# Reading a Binder Interface, One Edit at a Time

The surface this binder covers is a patchwork on one face of the target: greasy helix sides, exposed aromatic rings, and charged residues around them. The target is a DUF1284 domain-containing protein from Lachnospiraceae. The binder is a 71-residue minibinder with three helices, the long second one lying across most of the patch. The structures and all the effects on binding described here come from a structure prediction model and its view of the interface; nothing was measured, and whether any design really binds is unknown.

Target sequence: MADKFRGHHIVCTSLYEGKGYSGAFCENMTAVVERLRKDPDEELLLVAEPDMICANCPNRTETNECVHNHNRVVNKDRRVIEFFGLEENRVYTYREMCRHARAAMNMDFFMENCGKCDWRKQGLCKYEDLLAQLDRCIEKE

Starting design: GNLAERLRNLSSSEMQAIMALYDDFMLWEEEFADRNPGADIDNPRFQAGMRAYDQRFKDLGQRILAARAAQ

At the outset, binder residues Leu7, Met15, Ile18, Met19 and Tyr22 line a greasy seam against the target's Asn28, Met29, Val32 and their neighbours. Binder Asp23 pairs with the target's Arg6, and binder Phe32 and Phe46 rest on the target's Trp119. Each round edits the working design, and an edit is kept only if the prediction improves.

## Round 1: E29Y

Quick sanity check on E29Y, in the binder's helix 2: gain, loss, or wash? A gain, by prediction, and the working design now carries Tyr29.

The old Glu29 forms a salt bridge with the target's Arg120. Tyr29 gives that up, but lies against the target's Tyr21, Cys117 and Trp119 and hydrogen-bonds to Gln122. A likely reason is that an aromatic ring suits this ring-rich corner better than a lone charge does.

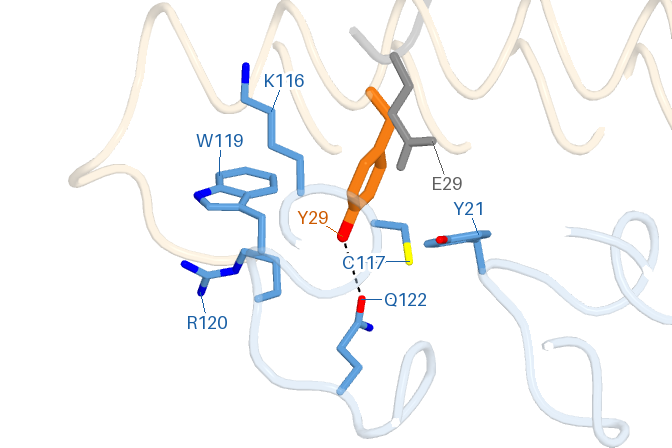
Close-up of E29Y with the target's Tyr21, Lys116, Cys117, Trp119, Arg120 and Gln122; the old side chain is gray, the new one orange and the target's residues blue. These views use one predicted model apiece and draw its polar contacts as dashes; only those that persist from model to model count as bonds in the text.

## Round 2: I18Q and D40W

If I18Q in helix 2 and D40W in the loop after it were made together, would binding to the target suffer? Yes, the model expects it to suffer badly, so the working design keeps Ile18 and Asp40.

Gln18 still touches the target's Asn28 and Val32, and even gains a hydrogen bond to Asn28. Trp40 finds the target's Asp118, where Asp40 only grazed Arg120. Yet binder Leu7, Met26 and Glu30 each lose a contact. A polar side chain in a greasy seam may be part of the cost, but the pair can't be separated here.

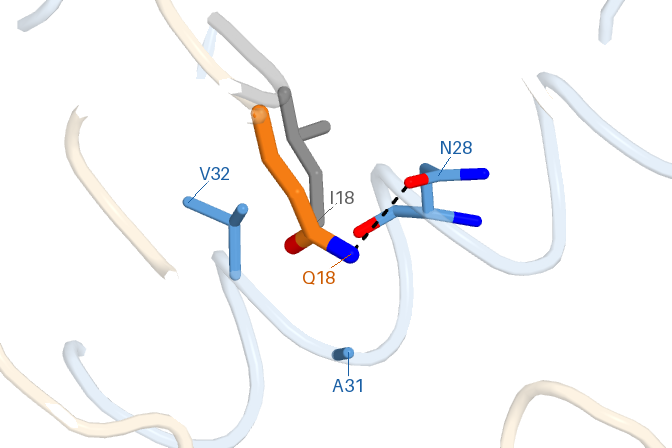
Close-up of I18Q with the target's Asn28, Ala31 and Val32.

## Round 3: M15F and N36V

Would a variant with M15F in helix 2 and N36V in the following loop outcompete the working design for the target? Plausibly it would lose; predicted binding is worse, and both edits are dropped.

Phe15 keeps Met15's contacts with the target's Val32, Arg35 and Leu36 and adds Phe5. Val36 loses a slight touch on Trp119. Elsewhere, binder Ser12 lets go of the target's Asp3, Asp23 of His9, and Met26 of Cys117. Perhaps the bulkier ring at 15 disturbs its neighbours, though Val36 may share the blame.

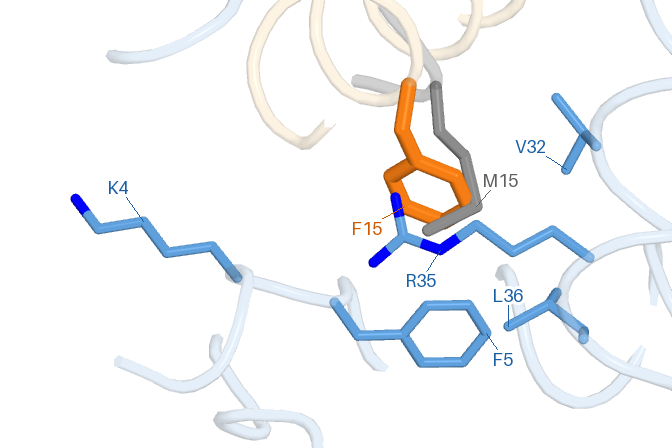
Close-up of M15F with the target's Lys4, Phe5, Val32, Arg35 and Leu36.

## Round 4: A39E and K58S

Quick sanity check on A39E, in the loop between helices 2 and 3, with K58S in helix 3: gain, loss, or wash? A gain is predicted, and both edits join the working design.

The local contacts don't explain it. Ala39's backbone hydrogen bond to the target's Arg120 goes, and Glu39 merely brushes Trp119. Lys58 had rested on the target's Ala24, which Ser58 hardly reaches. The additions lie elsewhere: binder Arg8 pairs with the target's Glu34, though it also sits near the like-charged Lys38, and Tyr29's backbone hydrogen-bonds to Trp119. Neither edit can be credited alone.

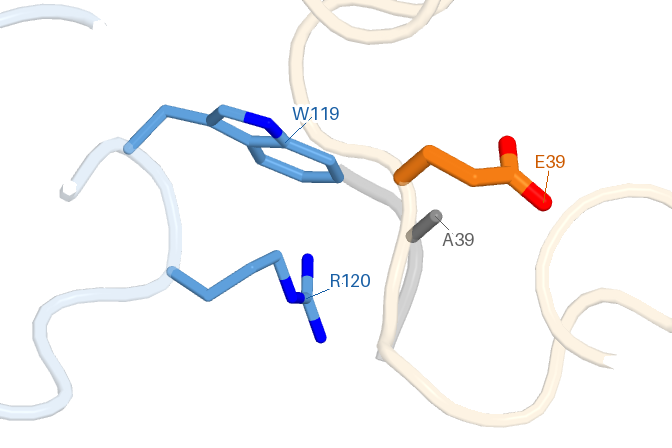
Close-up of A39E with the target's Trp119 and Arg120.

## Round 5: F32V and F57V

If F32V in helix 2 and F57V in helix 3 were made, would binding to the target suffer? Yes, and heavily, by prediction; both phenylalanines stay.

Phe32 lies on the target's Trp119, and Val32 has no lasting contact at all. Phe57 touches the target's Ala24, Phe25 and Asn28, and its backbone hydrogen-bonds to Asn28; Val57 keeps only Ala24 and Asn28. The whole binder also shifts in the model. The simplest inference is that valine is too small to fill the space of a phenylalanine ring, but which loss matters more is unknown.

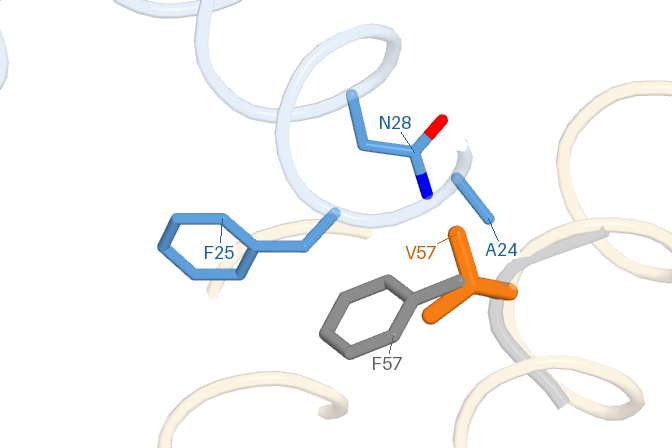
Close-up of F57V with the target's Ala24, Phe25 and Asn28.

## Round 6: L10F and I18L

Would a variant with L10F, in the loop between helices 1 and 2, and I18L in helix 2 outcompete the working design? Plausibly not; it is predicted to lose by a wide margin, and neither edit is kept.

In the working design, Leu10 sits against the target's Ala31 and Val32, with a backbone hydrogen bond to Arg35, while Ile18 meets Asn28 and Val32. With both edits the model no longer places the binder reliably, so there are no new contacts to read. Both replacements are still greasy, so shape may matter here as well as polarity, but the two edits can't be told apart.

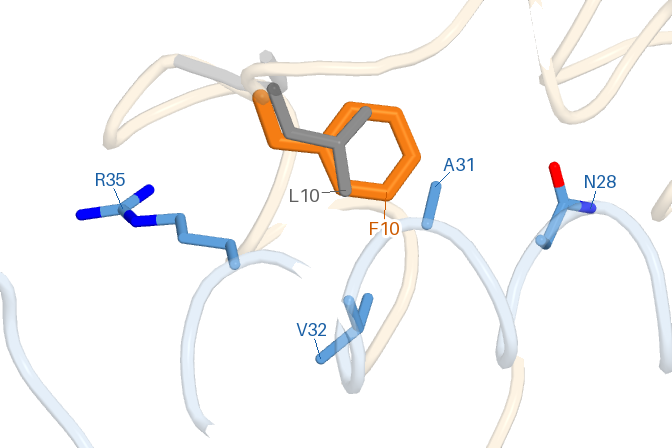
Close-up of L10F with the target's Asn28, Ala31, Val32 and Arg35.

## Round 7: L3Q and Y29R

Quick sanity check on L3Q, in helix 1, with Y29R in helix 2: gain, loss, or wash? A loss, the model suggests, so Leu3 and Tyr29 remain.

Gln3 still touches the target's Glu27 but loses the backbone hydrogen bond Leu3 had there. Arg29 hydrogen-bonds to the target's Tyr21 and to the backbone of Cys117, yet gives up Tyr29's contacts with Trp119 and Arg120. Binder Arg8 also loses its salt bridge with Glu34. New hydrogen bonds apparently don't make up for the lost aromatic contact, although L3Q may contribute.

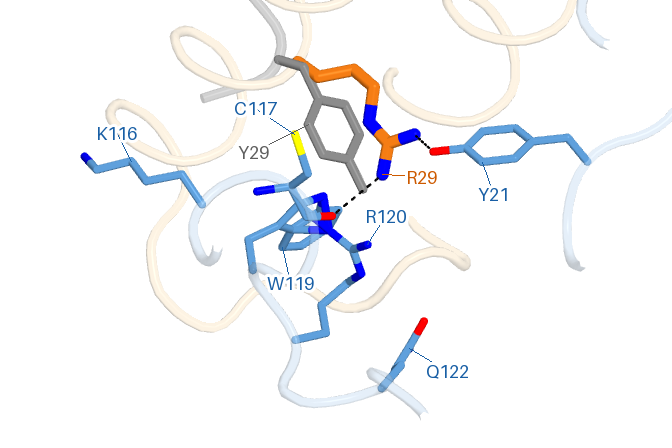
Close-up of Y29R with the target's Tyr21, Lys116, Cys117, Trp119, Arg120 and Gln122.

## Round 8: D24E and E39D

If D24E in helix 2 and E39D in the loop were made, would binding to the target suffer? Yes, it is expected to weaken, and the working design stays as it is.

These edits keep the charge and change only side-chain length. Glu24 reaches the target's Ile53, which Asp24 doesn't, and binder Glu30 gains a salt bridge with Lys76. Against that, Asp39 loses a faint touch on Trp119, and Tyr29's backbone hydrogen bond to Trp119 disappears. The contacts give no clear reason for the drop.

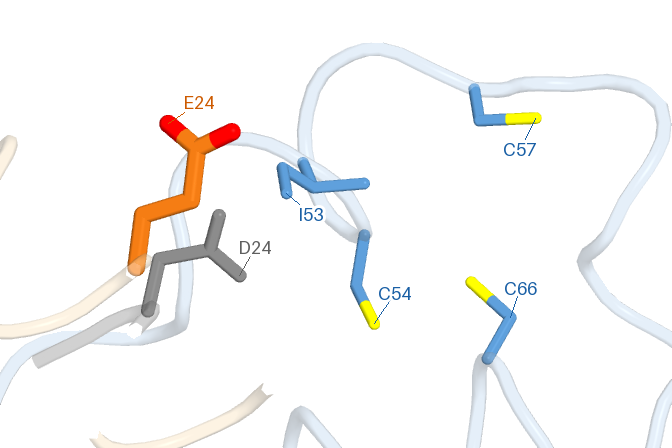
Close-up of D24E with the target's Ile53, Cys54, Cys57 and Cys66.

## Round 9: E31V

Would the E31V variant, changed in helix 2, outcompete the working design for the target? Plausibly it would lose; the prediction is worse, and Glu31 stays.

This edit stands alone, so it reads more cleanly. Glu31 makes a salt bridge with the target's Arg72, and Val31 only skims that residue. Binder Glu30 picks up a salt bridge with Lys76, but Leu7 loses Ala31 of the target and Tyr29 its backbone hydrogen bond to Trp119. The likely cause is that valine has no charge to offer Arg72.

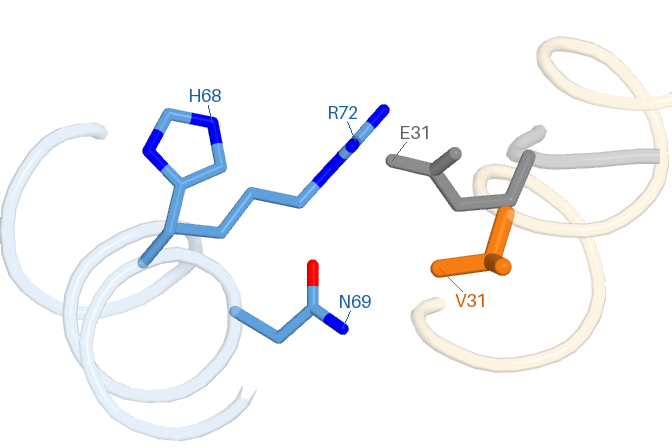
Close-up of E31V with the target's His68, Asn69 and Arg72.

## Round 10: I18E

Quick sanity check on I18E, in helix 2: gain, loss, or wash? A large loss, by prediction, and Ile18 is retained.

Ile18 sits against the target's Asn28 and Val32. With Glu18 the model can't settle on where the binder goes, so no replacement contacts can be described. A charged side chain is probably a poor partner for the greasy Val32, and here no second edit clouds the reading.

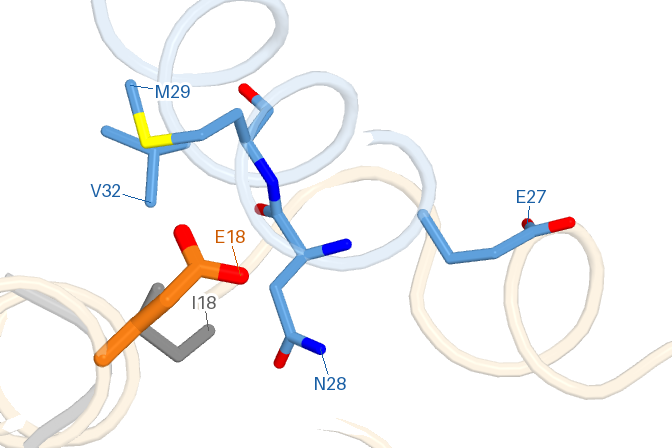
Close-up of I18E, with the variant laid onto the earlier design's pose, and the target's Glu27, Asn28, Met29 and Val32.

## Round 11: E39S and L60F

If E39S in the loop and L60F in helix 3 were made, would binding to the target suffer? Yes, severely, according to the model; both edits are set aside.

The contacts hardly prepare us for this. Glu39 only grazes the target's Trp119, and Leu60 only grazes Asn28; both slight touches vanish. Binder Asp24 even gains a salt bridge with the target's Arg60. Nothing listed accounts for so large a drop, and the two edits aren't separated.

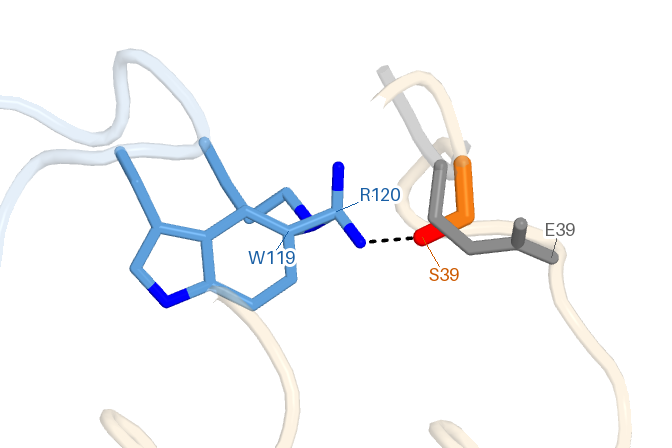
Close-up of E39S with the target's Trp119 and Arg120.

## Round 12: E39I

Would the E39I variant, changed in the same loop, outcompete the working design? Plausibly not; the two look evenly matched in the prediction, and Glu39 stays.

Ile39 lies properly against the target's Trp119, where Glu39 only brushes it, and binder Arg8 no longer sits near the like-charged Lys38. Both changes look helpful on paper, yet the prediction barely moves. Perhaps this spot is at the edge of the interface, where one more greasy contact adds little.

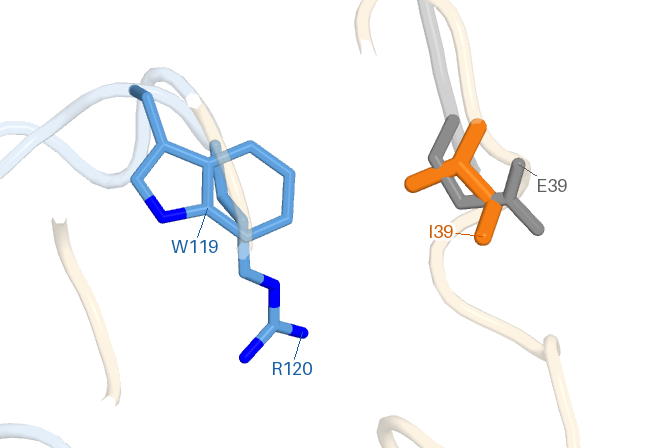
Close-up of E39I with the target's Trp119 and Arg120.

## Round 13: S12E and E31D

Quick sanity check on S12E, at the start of helix 2, with E31D further along it: gain, loss, or wash? A gain is predicted, and the working design takes on both Glu12 and Asp31.

Ser12 hydrogen-bonds to the target's Asp3. Glu12 stays against Asp3 despite the like charge, and its side chain hydrogen-bonds to the backbone of Lys4. Asp31 keeps Glu31's salt bridge with Arg72. Two other contacts go: binder Arg8's salt bridge with Glu34, and Ser11's backbone hydrogen bond to Arg35. The new bond to Lys4 may help, but the gain belongs to the pair.

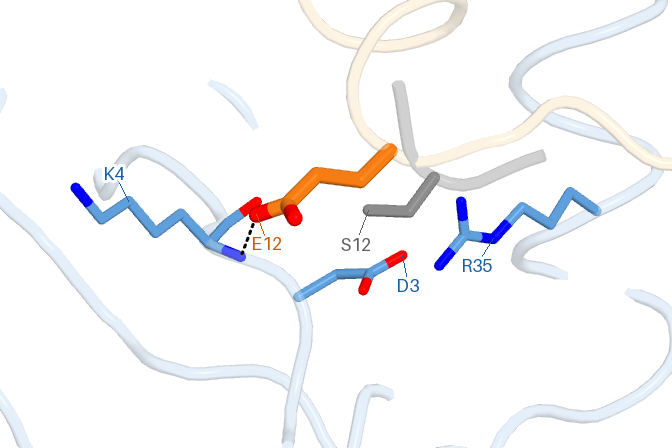
Close-up of S12E with the target's Asp3, Lys4 and Arg35.

## Round 14: Y22A and N43D

If Y22A in helix 2 and N43D in the loop before helix 3 were made, would binding to the target suffer? Yes, the model expects weaker binding, so Tyr22 and Asn43 stay.

Tyr22 spreads over the target's Cys12, Phe25 and Met29; Ala22 scarcely meets the last two. Position 43 has no lasting contact before or after. Tyr29 also loses its contact with Arg120 and its hydrogen bonds to Trp119 and Gln122. The missing ring at 22 is the likelier cause, though N43D was not tried separately.

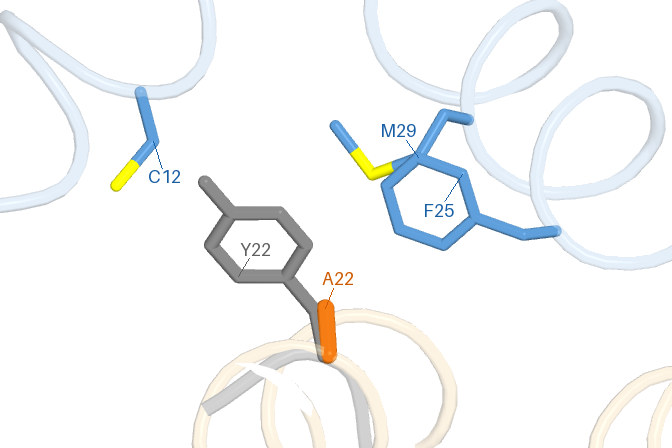
Close-up of Y22A with the target's Cys12, Phe25 and Met29.

## Round 15: D54L

Would the D54L variant, changed in helix 3, outcompete the working design for the target? Plausibly it would lose, and by a large predicted margin; Asp54 stays.

Asp54 hydrogen-bonds to the target's Ser22 and to the backbone of Ala24. Leu54 trades both for a greasy contact with Phe25. Binder Met26 and Tyr29 lose contacts too. The probable reason is that leucine's side chain can't hydrogen-bond, which leaves those polar partners unmet.

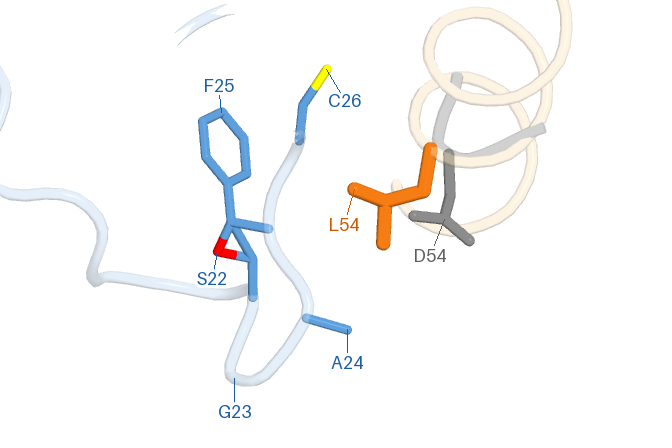
Close-up of D54L with the target's Ser22, Gly23, Ala24, Phe25 and Cys26.

## Round 16: M15G and Y29T

Quick sanity check on M15G with Y29T, both in helix 2: gain, loss, or wash? A large predicted loss, and neither edit is carried forward.

Met15 covers the target's Val32, Arg35 and Leu36, while Gly15 just grazes Val32. Tyr29 touches Tyr21, Trp119 and Arg120 and hydrogen-bonds to Gln122; Thr29 is left with a faint brush against Trp119. Binder Glu30 gains salt bridges with Arg72 and Lys76, which evidently don't compensate. Both new side chains are probably too small, but their shares of the loss are unknown.

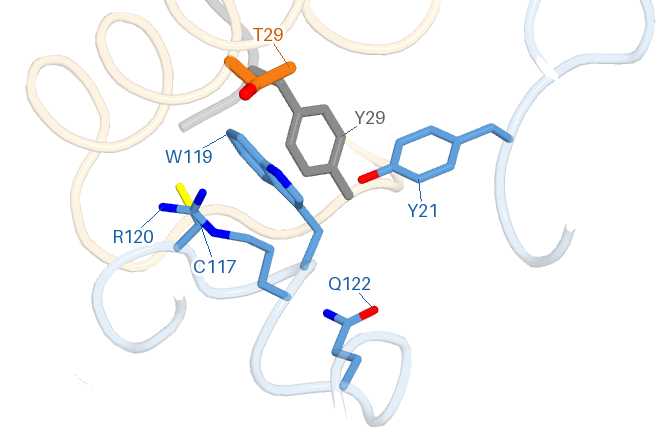
Close-up of Y29T with the target's Tyr21, Cys117, Trp119, Arg120 and Gln122.

## Round 17: D23Q

If D23Q in helix 2 were made, would binding to the target suffer? Yes, very much so in the prediction, and Asp23 is kept.

Asp23 forms a salt bridge with the target's Arg6 and hydrogen-bonds to His8 and His9. With Gln23 the model loses confidence in how the binder docks, so no new contacts can be trusted. Glutamine is polar but uncharged, so it can't form that salt bridge, and this probably matters.

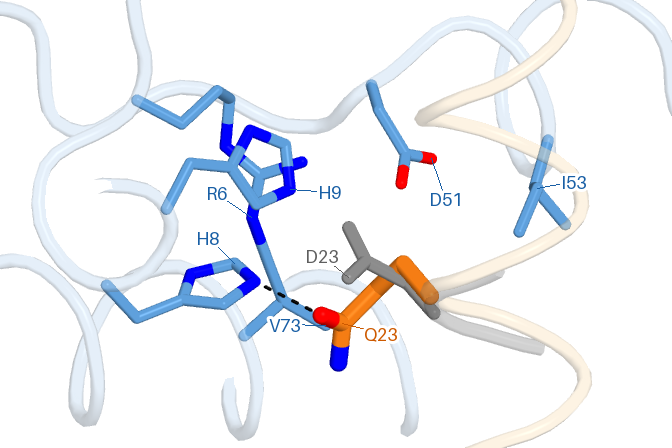
Close-up of D23Q with the target's Arg6, His8, His9, Asp51, Ile53 and Val73.

## Round 18: F46Y

Would the F46Y variant, changed in helix 3, outcompete the working design? Plausibly it would lose; binding is predicted to be worse, and Phe46 stays.

Phe46 rests on the target's Trp119 and Arg120, and Tyr46 keeps no lasting contact with either. Binder Phe25 moves onto Trp119 and Glu30 pairs with Arg72, but Met26 loses Tyr21 and Cys117. The only chemical difference is a hydroxyl group, so its added polarity and size may be unwelcome here.

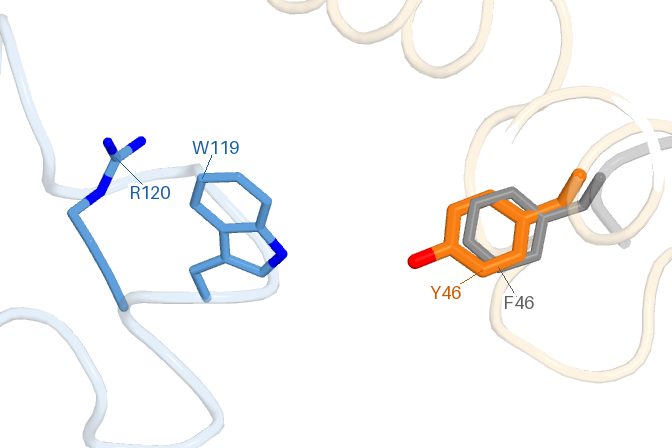
Close-up of F46Y with the target's Trp119 and Arg120.

## Round 19: M26W

Quick sanity check on M26W, in helix 2: gain, loss, or wash? A large loss, the model predicts, and Met26 stays.

Trp26 touches the same target residues as Met26, Tyr21 and Cys117. The damage shows next door: Tyr29 loses its hydrogen bonds to Trp119 and Gln122, and Glu30 its contact with Cys117. Tryptophan's bulk may crowd these neighbours.

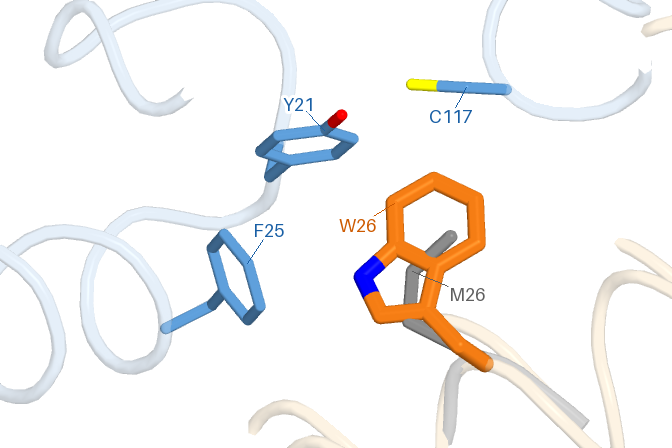
Close-up of M26W with the target's Tyr21, Phe25 and Cys117.

## The final design

The best design is the one that came out of Round 13, carrying E29Y, A39E, K58S, S12E and E31D. It is predicted to bind far better than the starting design.

Final design: GNLAERLRNLSESEMQAIMALYDDFMLWYEDFADRNPGEDIDNPRFQAGMRAYDQRFSDLGQRILAARAAQ

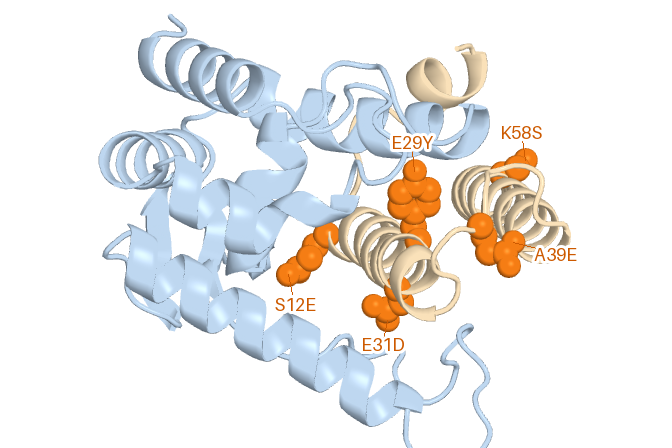
The whole final complex, with the target pale blue, the binder pale orange, and the side chains that differ from the start shown as orange spheres.

## What this target wants from a binder

The predictions favor a long helix that keeps a greasy seam against the target's Asn28, Met29 and Val32. Ile18 is central: glutamate alone is predicted to be ruinous there, and glutamine and leucine fared badly in company. Met15 and Tyr22 also seem worth keeping, though their replacements were only tried alongside other edits.

Around the target's Trp119, the predictions favor aromatic rings. Tyr29 improves on glutamate, while arginine and threonine came with losses in paired edits. Phe46 does better without a hydroxyl, and Phe32 is best left large. Met26, nearby, is better not swapped for tryptophan.

Charge pays where it has a partner. Asp23 answers the target's Arg6, an acid at 31 answers Arg72, and Asp54 serves Ser22 and the backbone of Ala24. Removing the charge was predicted to hurt at each of these positions when tried alone. Glu12 may help by reaching the backbone of Lys4, but it arrived together with E31D.

Avoid polar or charged side chains in the greasy seam, small ones where a ring belongs, and extra bulk beside residues that already fit. Treat position 39 with modest expectations: isoleucine there changed nothing noticeable, and the other edits came in pairs. Finally, don't judge by contacts alone, since several edits gained some and were still predicted to bind worse.